# Fitting a minibinder to an anti-anti-sigma factor

A phenylalanine on a loop, just ahead of a proline that begins a helix, marks a largely nonpolar site on an anti-anti-sigma regulatory factor from Nostocales. A 69-residue minibinder was modelled against it, facing the site mainly with its second and third helices.

Target sequence: MNGSDVPRIPLQLSQGCIVASIQIEITAEVLQQFRQDILERLHTNRARGIILDLSGVEIMDLQDFETLRRTLSMAAMMGVETILTGFQPGVASALVDLNADIDSIYAALDIDDAWQLMNSLRPVNQDTELLSENSHQEDLKEN

Starting binder: SEEFDKVLEESIKLAEEVGEPAGPPASFVMVLKHLREKYGDEYEEILLKALKKLLERLKEMKEEAEANQ

Structure prediction before any mutation:
């Protein structure tokens, strides 16, 4: 009943990345809150990437998309890889129309593909070093 | 549909020329290809329009790369 707060896009932390799926109506207030939430998480958690799932978005106002794009650009300036996925045709067309970051933002086919791409671009660095080849765990130091 | 395939083929070739085969521009080309396969004829017109704009962008990137030597 009490809906006084701005609706929020939930953020999850998984494998060192911020994962967000937009399933609510997009408004300027929602996107501004999203920006604040993203930047707060990046400030307190050293994330290597953002995976943004757009599967719940059928259409997006170009002004709202530009706002989202600016938020992702701020994350990119902090060294955070951004992958968009879950495109529906209208949203994909709108992104191409803006074409401001086509050479700097990755698009993935679906969430599973996005994870594969993220792991290739920004390996998890908690345990060992390389995700792609990975020197097979810990045999490194013995000899 | 045949027009889409022709534009798609040209887009893939150009993306390989101006960037990395797996870089950001190529990823968008592959997404548009995937969407055509998934949504079929209903969205062919909007996807073809988007693909043509992406191709135009790729041509601009090629021109920029050549000017940069």
């Amino acid at each position: 009943m009490n809906g006084s707060d701005v609706p929020r896009i939930p953020l999850q932390l998984s494998q060192g990345c911020i994962v967000a799926s937009i399933q609510i109506e997009i408004t300027a207030e929602v996107l501004q809150q999203f920006r604040q939430d993203i930047l707060e998480r990046l400030h307190t958690n050293r994330a290597r990437g953002i995976i943004l799932d757009l599967s719940g978005v059928e259409i997006m106002d170009l002004q709202d998309f530009e706002t989202l794009r600016r938020t992702l650009s701020m994350a990119a300036m902090m060294g955070v890889e951004t992958i968009l996925t879950g495109f529906q045709p209208g949203v994909a067309s709108a992104l191409v129309d803006l074409n401001a970051d086509i050479d700097s933002i990755y698009a993935a086919l679906d969430i599973d593909d996005a994870w594969q791409l993220m792991n290739s671009l920004r390996p998890v660095n908690q345990d060992t070093e390389l995700l792609s080849e990975n020197s097979h765990q810990e045999d490194l130091k013995e000899n | 549909s045949e027009e889409f395939d022709k534009v798609l083929e040209e887009s893939i070739k150009l993306a390989e020329e101006v960037g990395e085969p797996a870089g950001p521009p190529a990823s968008f080309v592959m997404v548009l290809k995937h969407l055509r396969e998934k949504y079929g004829d209903e969205y062919e017109e909007i996807l073809l329009k988007a693909l043509k704009k992406l191709l135009e962008r790729l041509k601009e990137m090629k021109e920029e790369a050549e000017a940069n030597q």

The structures and all effects on binding came from computational prediction, and none was measured. Each design was made from, and compared with, the best one so far, called the template.

## 1. Tyr39→Phe

Predicted binding was unchanged by Tyr39→Phe. Both rings, in the binder's second helix, lay against the target's Pro89, so the tyrosine hydroxyl apparently contributed little.

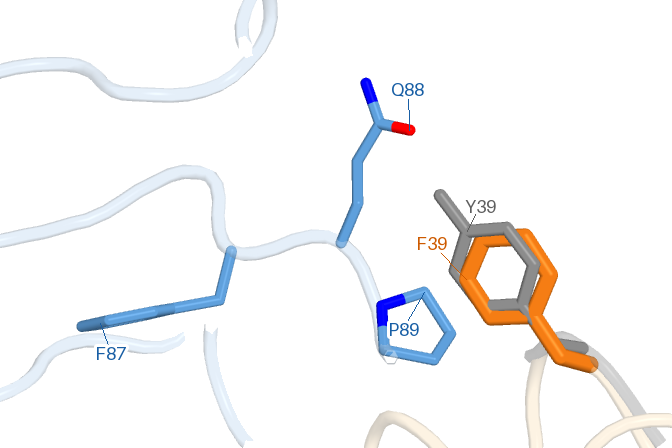
Tyr39→Phe near the target's Phe87, Gln88 and Pro89, with the old side chain gray, the new one orange and target residues blue. Dashes in these pictures mark polar contacts in a single prediction; the discussion ignores those that don't recur across predictions.

## 2. Arg57→Thr

Arg57→Thr, in the third helix, left predicted affinity about level. Arginine had only grazed the target's Ile102, whereas threonine rested on it and hydrogen-bonded to Asn99. The binder's Lys53 meanwhile reached the target's Val96 but lost its salt bridge to Asp97, so gains and losses may have cancelled.

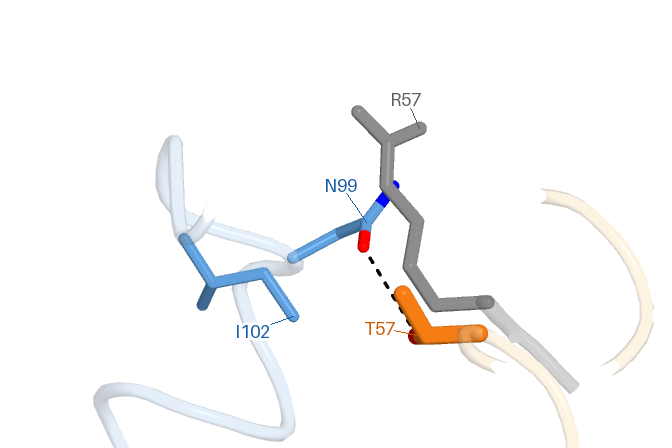
Arg57→Thr with the target's Asn99 and Ile102.

## 3. Leu35→Met

With Leu35→Met, the complex was predicted to be about as stable as before. Leucine, in the second helix, touched the target's Phe87, and the longer, flexible methionine also reached Gln88, Pro89 and Ala92. The binder's Leu54 met the target's Val96 as well. Why the wider contact brought no advantage was unclear.

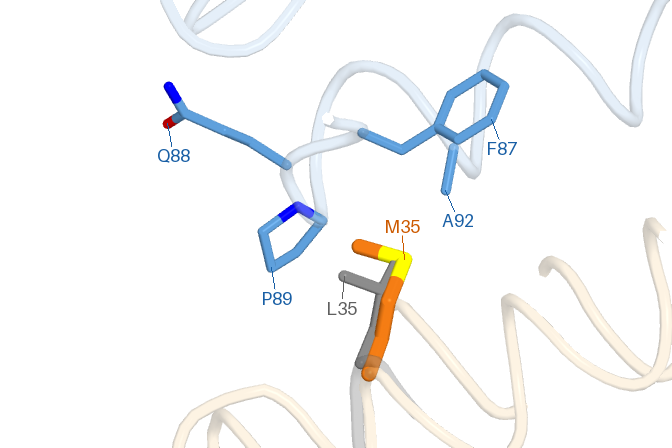
Leu35→Met with the target's Phe87, Gln88, Pro89 and Ala92.

## 4. Lys53→Leu

Lys53→Leu made no appreciable difference to predicted binding. Leucine in the third helix still leaned on the target's Asp97 but could not form lysine's salt bridge, and the binder's Pro25 lost touch with the target's Asp103. The ion pair seemed dispensable, as those exposed to water often are.

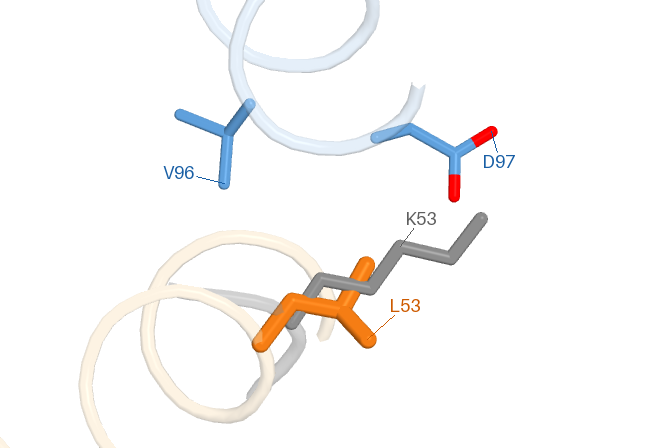
Lys53→Leu beside the target's Val96 and Asp97.

## 5. Lys53→Arg

Predicted affinity also held steady with Lys53→Arg. Arginine preserved the salt bridge to the target's Asp97 while shifting its packing to Val96. Neither removing the charge nor reshaping it had mattered much.

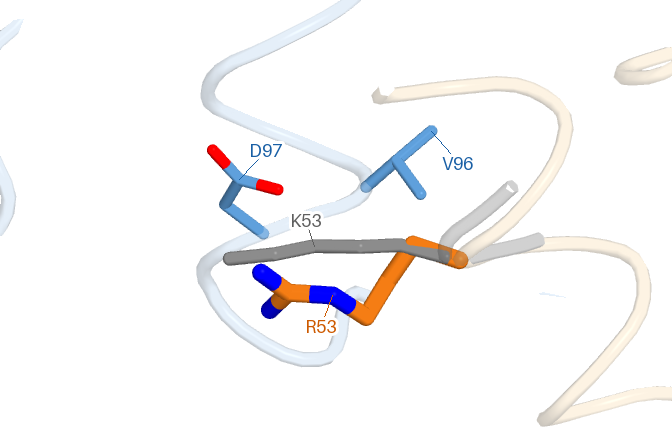
Lys53→Arg beside the target's Val96 and Asp97.

## 6. Val31→Trp

Val31→Trp was predicted to destabilize the complex. Valine, in the second helix, sat against the target's Phe87, Ala107 and Ala108. Tryptophan kept these partners, added Gly86 and Leu109, and hydrogen-bonded to the Ala108 backbone, but the binder's Phe28 came away from the target's Leu95. The bulky indole probably disturbed the seating of the helix, at a cost its new contacts did not repay.

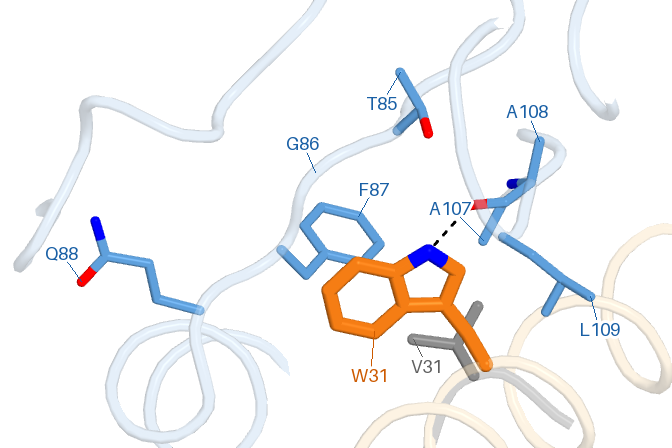
Val31→Trp among the target's Gly86, Phe87, Ala107, Ala108 and Leu109.

## 7. Phe4→Trp

Phe4→Trp had little effect on predicted affinity. This position lay in the first helix, where neither ring made lasting contact with the target.

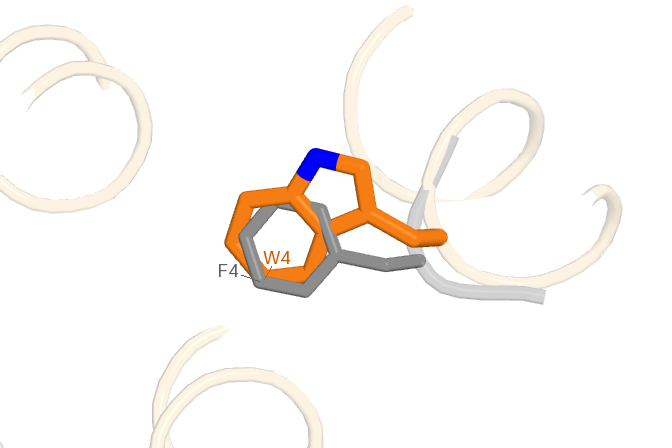
Phe4→Trp, with no target residue near enough to be drawn.

## 8. Tyr43→Leu

After Tyr43→Leu, predicted binding was essentially the same. From the loop between the second and third helices, leucine touched the target's Pro89 as tyrosine had, suggesting that no aromatic ring was needed.

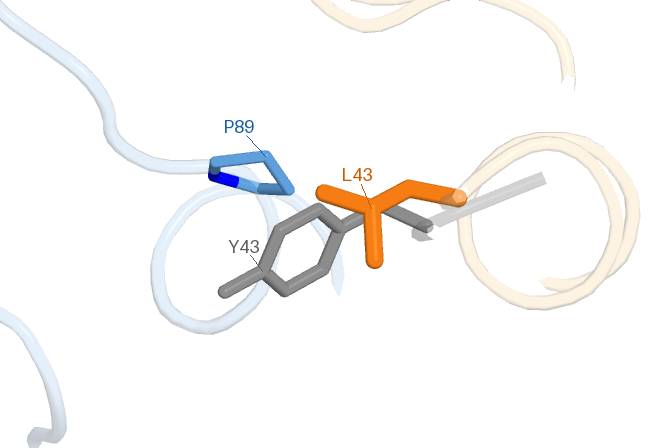
Tyr43→Leu beside the target's Pro89.

## 9. Tyr39→Asn

Tyr39→Asn was predicted neither to stabilize nor to destabilize the complex. The small, polar amide only brushed the target's Pro89, on which the ring had rested, and the binder's Lys53 picked up the target's Val96. Even the ring at position 39 thus appeared expendable.

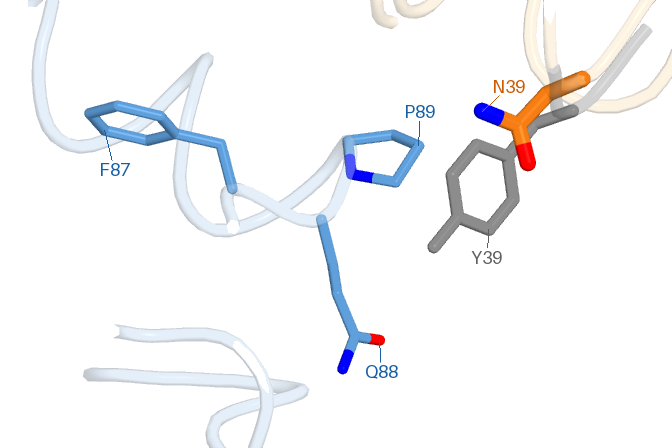
Tyr39→Asn near the target's Phe87, Gln88 and Pro89.

## 10. Arg57→Asn

For Arg57→Asn, predicted affinity matched the template's. Asparagine exchanged arginine's faint contact with the target's Ile102 for packing and a hydrogen bond with Asn99. As with threonine, the binder's Lys53 gained the target's Val96 and gave up the Asp97 salt bridge.

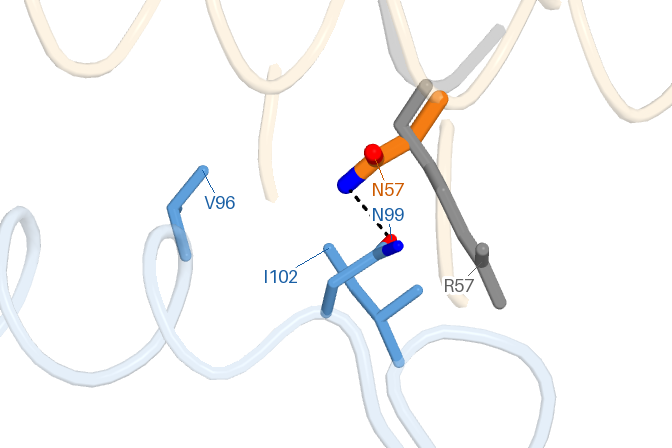
Arg57→Asn with the target's Val96, Asn99 and Ile102.

## 11. Arg57→Gln

Arg57→Gln likewise left predicted binding unchanged. The longer amide lay against the target's Asn99 and hydrogen-bonded to the Val96 backbone, while the binder's Lys53 stopped packing against the target's Asp97. A hydrogen bond here may simply have replaced one to water.

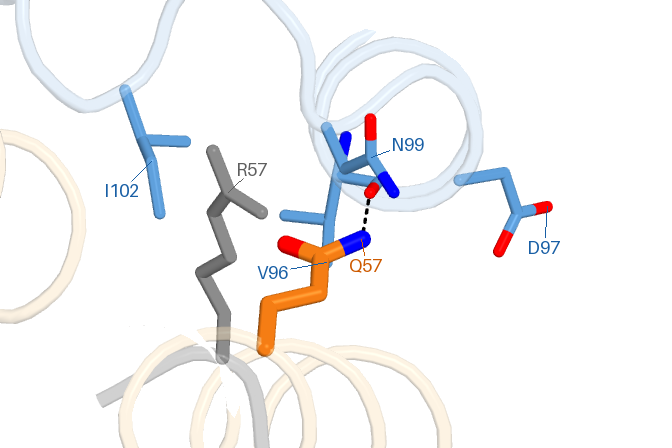
Arg57→Gln with the target's Val96, Asp97, Asn99 and Ile102.

## 12. Arg57→Ala

Predicted affinity scarcely moved with Arg57→Ala. Alanine just skimmed the target's Asn99, in place of arginine's light touch on Ile102, and the binder's Lys53 again met the target's Val96. Since a methyl group served as well as the polar side chains, position 57 seemed to supply little in this template.

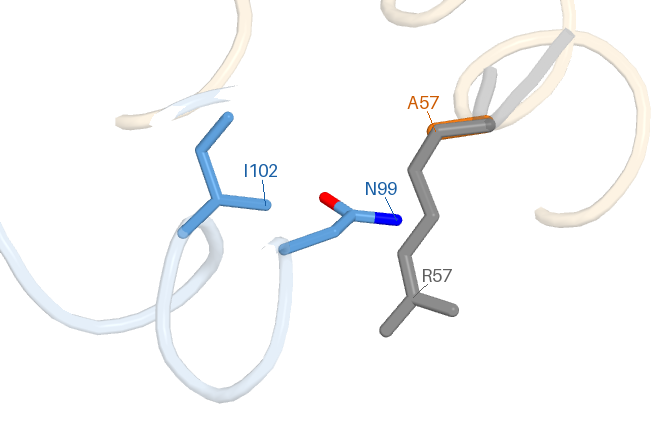
Arg57→Ala near the target's Asn99 and Ile102.

## 13. Ile46→Leu

Predicted affinity was higher with Ile46→Leu. Isoleucine, in the third helix, had touched the target's Ser93, and leucine reached Pro89 too. Leucine branches farther from the backbone and suits helices better, so either fit or helix stability could have been responsible. This design became the template.

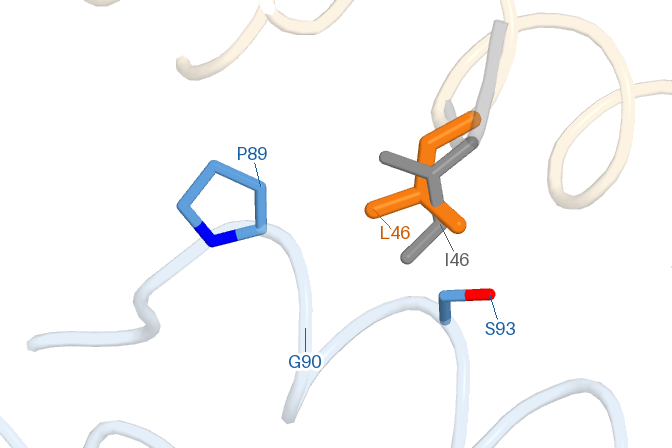
Ile46→Leu with the target's Pro89, Gly90 and Ser93.

## 14. Pro25→Val

Pro25→Val improved predicted binding. In the template, this proline early in the second helix lay on the target's Asp103; valine lay on Ile102 instead, a more natural partner for a hydrocarbon side chain. The binder's Leu54 gained the target's Val96, although Pro24 lost the target's Ile105 and Leu46 lost Pro89. Better nonpolar pairing plausibly outweighed those losses, and Val25 joined Leu46 in the template.

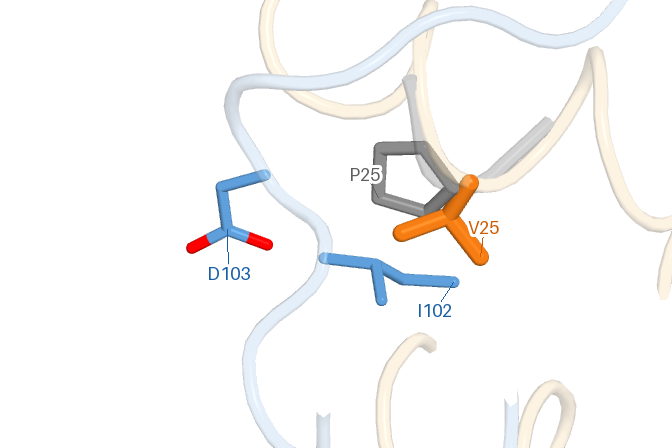
Pro25→Val beside the target's Ile102 and Asp103.

## 15. Pro24→Val

Pro24→Val yielded about the same predicted affinity as the template. Valine kept proline's contact with the target's Tyr106 and traded Asp103 for Ser104. The binder's Leu46 regained the target's Pro89, but Val25 slipped off Ile102. Contacts seemed merely redistributed, and Pro24 stayed.

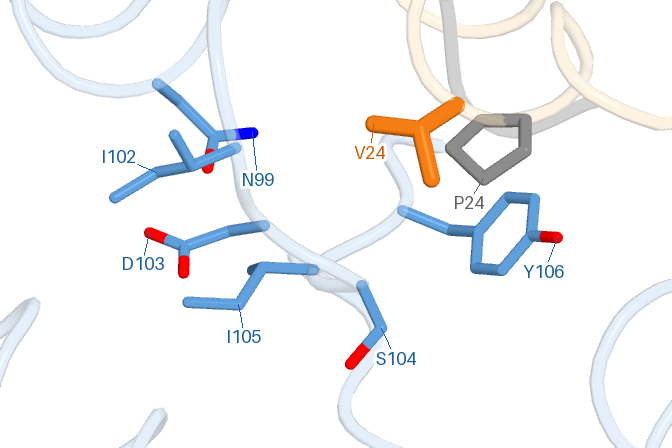
Pro24→Val along the target's Asp103, Ser104 and Tyr106.

## 16. Tyr43→Gly

Tyr43→Gly left the predicted stability of the complex much as it was. Removing the side chain ended this loop position's steady contact with the target's Pro89. Together with the leucine result, this suggested that the contact carried little weight.

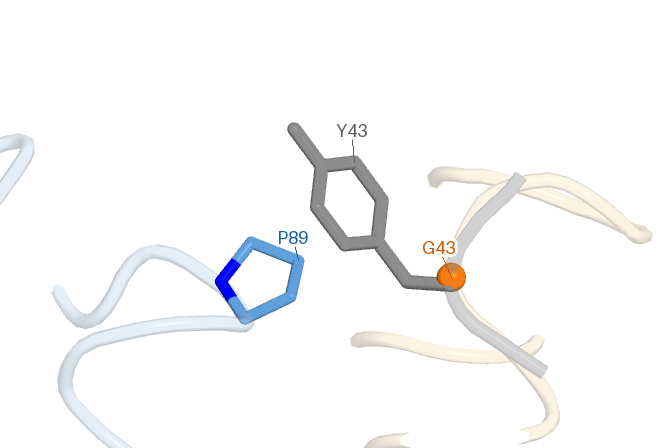
Tyr43→Gly near the target's Pro89.

## 17. Phe28→Trp

Phe28→Trp was predicted to stabilize the complex. Phenylalanine, in the second helix, nestled among the target's Phe87, Leu95, Ile102 and Ala107. Tryptophan retained them all, extended to Leu84 and Val96, and hydrogen-bonded to the Ile105 backbone. The binder's Arg57 also came to lie against the target's Asp103. This hydrophobic pocket apparently had both room for an indole and a partner for its NH group, and the substitution was kept.

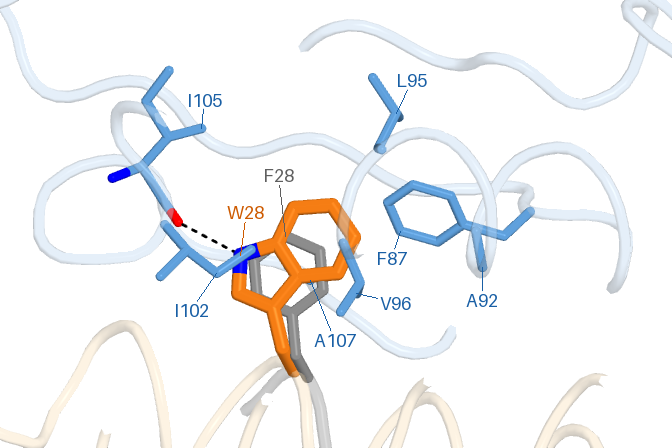
Phe28→Trp among the target's Phe87, Leu95, Val96, Ile102, Ile105 and Ala107.

## What the predictions favored

The best design combined Pro25→Val + Phe28→Trp + Ile46→Leu. Its predicted affinity was far higher than the starting binder's, and its interface was modelled with confidence.

Final binder: SEEFDKVLEESIKLAEEVGEPAGPVASWVMVLKHLREKYGDEYEELLLKALKKLLERLKEMKEEAEANQ

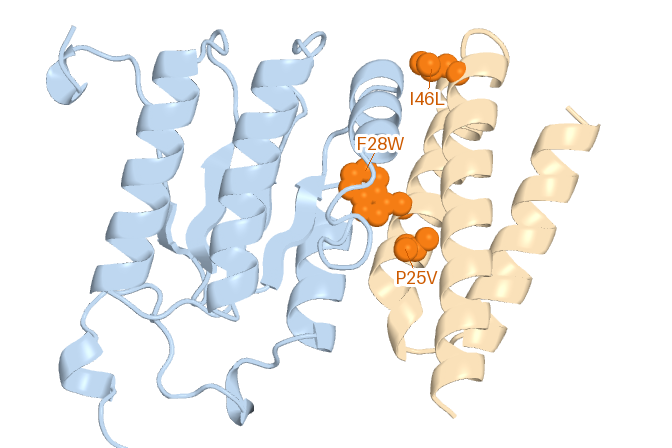
The final complex, with the target pale blue, the binder pale orange and the side chains that differ from the start as orange spheres.

The predictions favored nonpolar side chains sized to their surroundings. At binder position 28, this meant a large aromatic able to fill the pocket lined by the target's Leu84, Phe87, Leu95, Val96 and Ile102 and to hydrogen-bond to the Ile105 backbone. Valine was preferred to proline at position 25, facing the target's Ile102, and leucine to isoleucine at position 46, over Ser93.

Other supports were never varied. The binder's Ser27 hydrogen-bonded to the target's Ala107 backbone, His34 met Leu109, Leu47 met Pro89, and Ala50 and Leu54 lay on Val96. Binder positions 24, 35, 39, 43, 53 and 57 tolerated every substitution tried, and neither polar contacts with the target's Asp97 and Asn99 nor rings at 39 and 43 showed a predicted benefit.

The thing to avoid was bulk at binder position 31, where the compact valine was favored over tryptophan against the target's Phe87, Ala107 and Ala108. Extra contacts alone did not ensure higher predicted affinity: the indole that suited position 28 was unfavorable one helical turn away.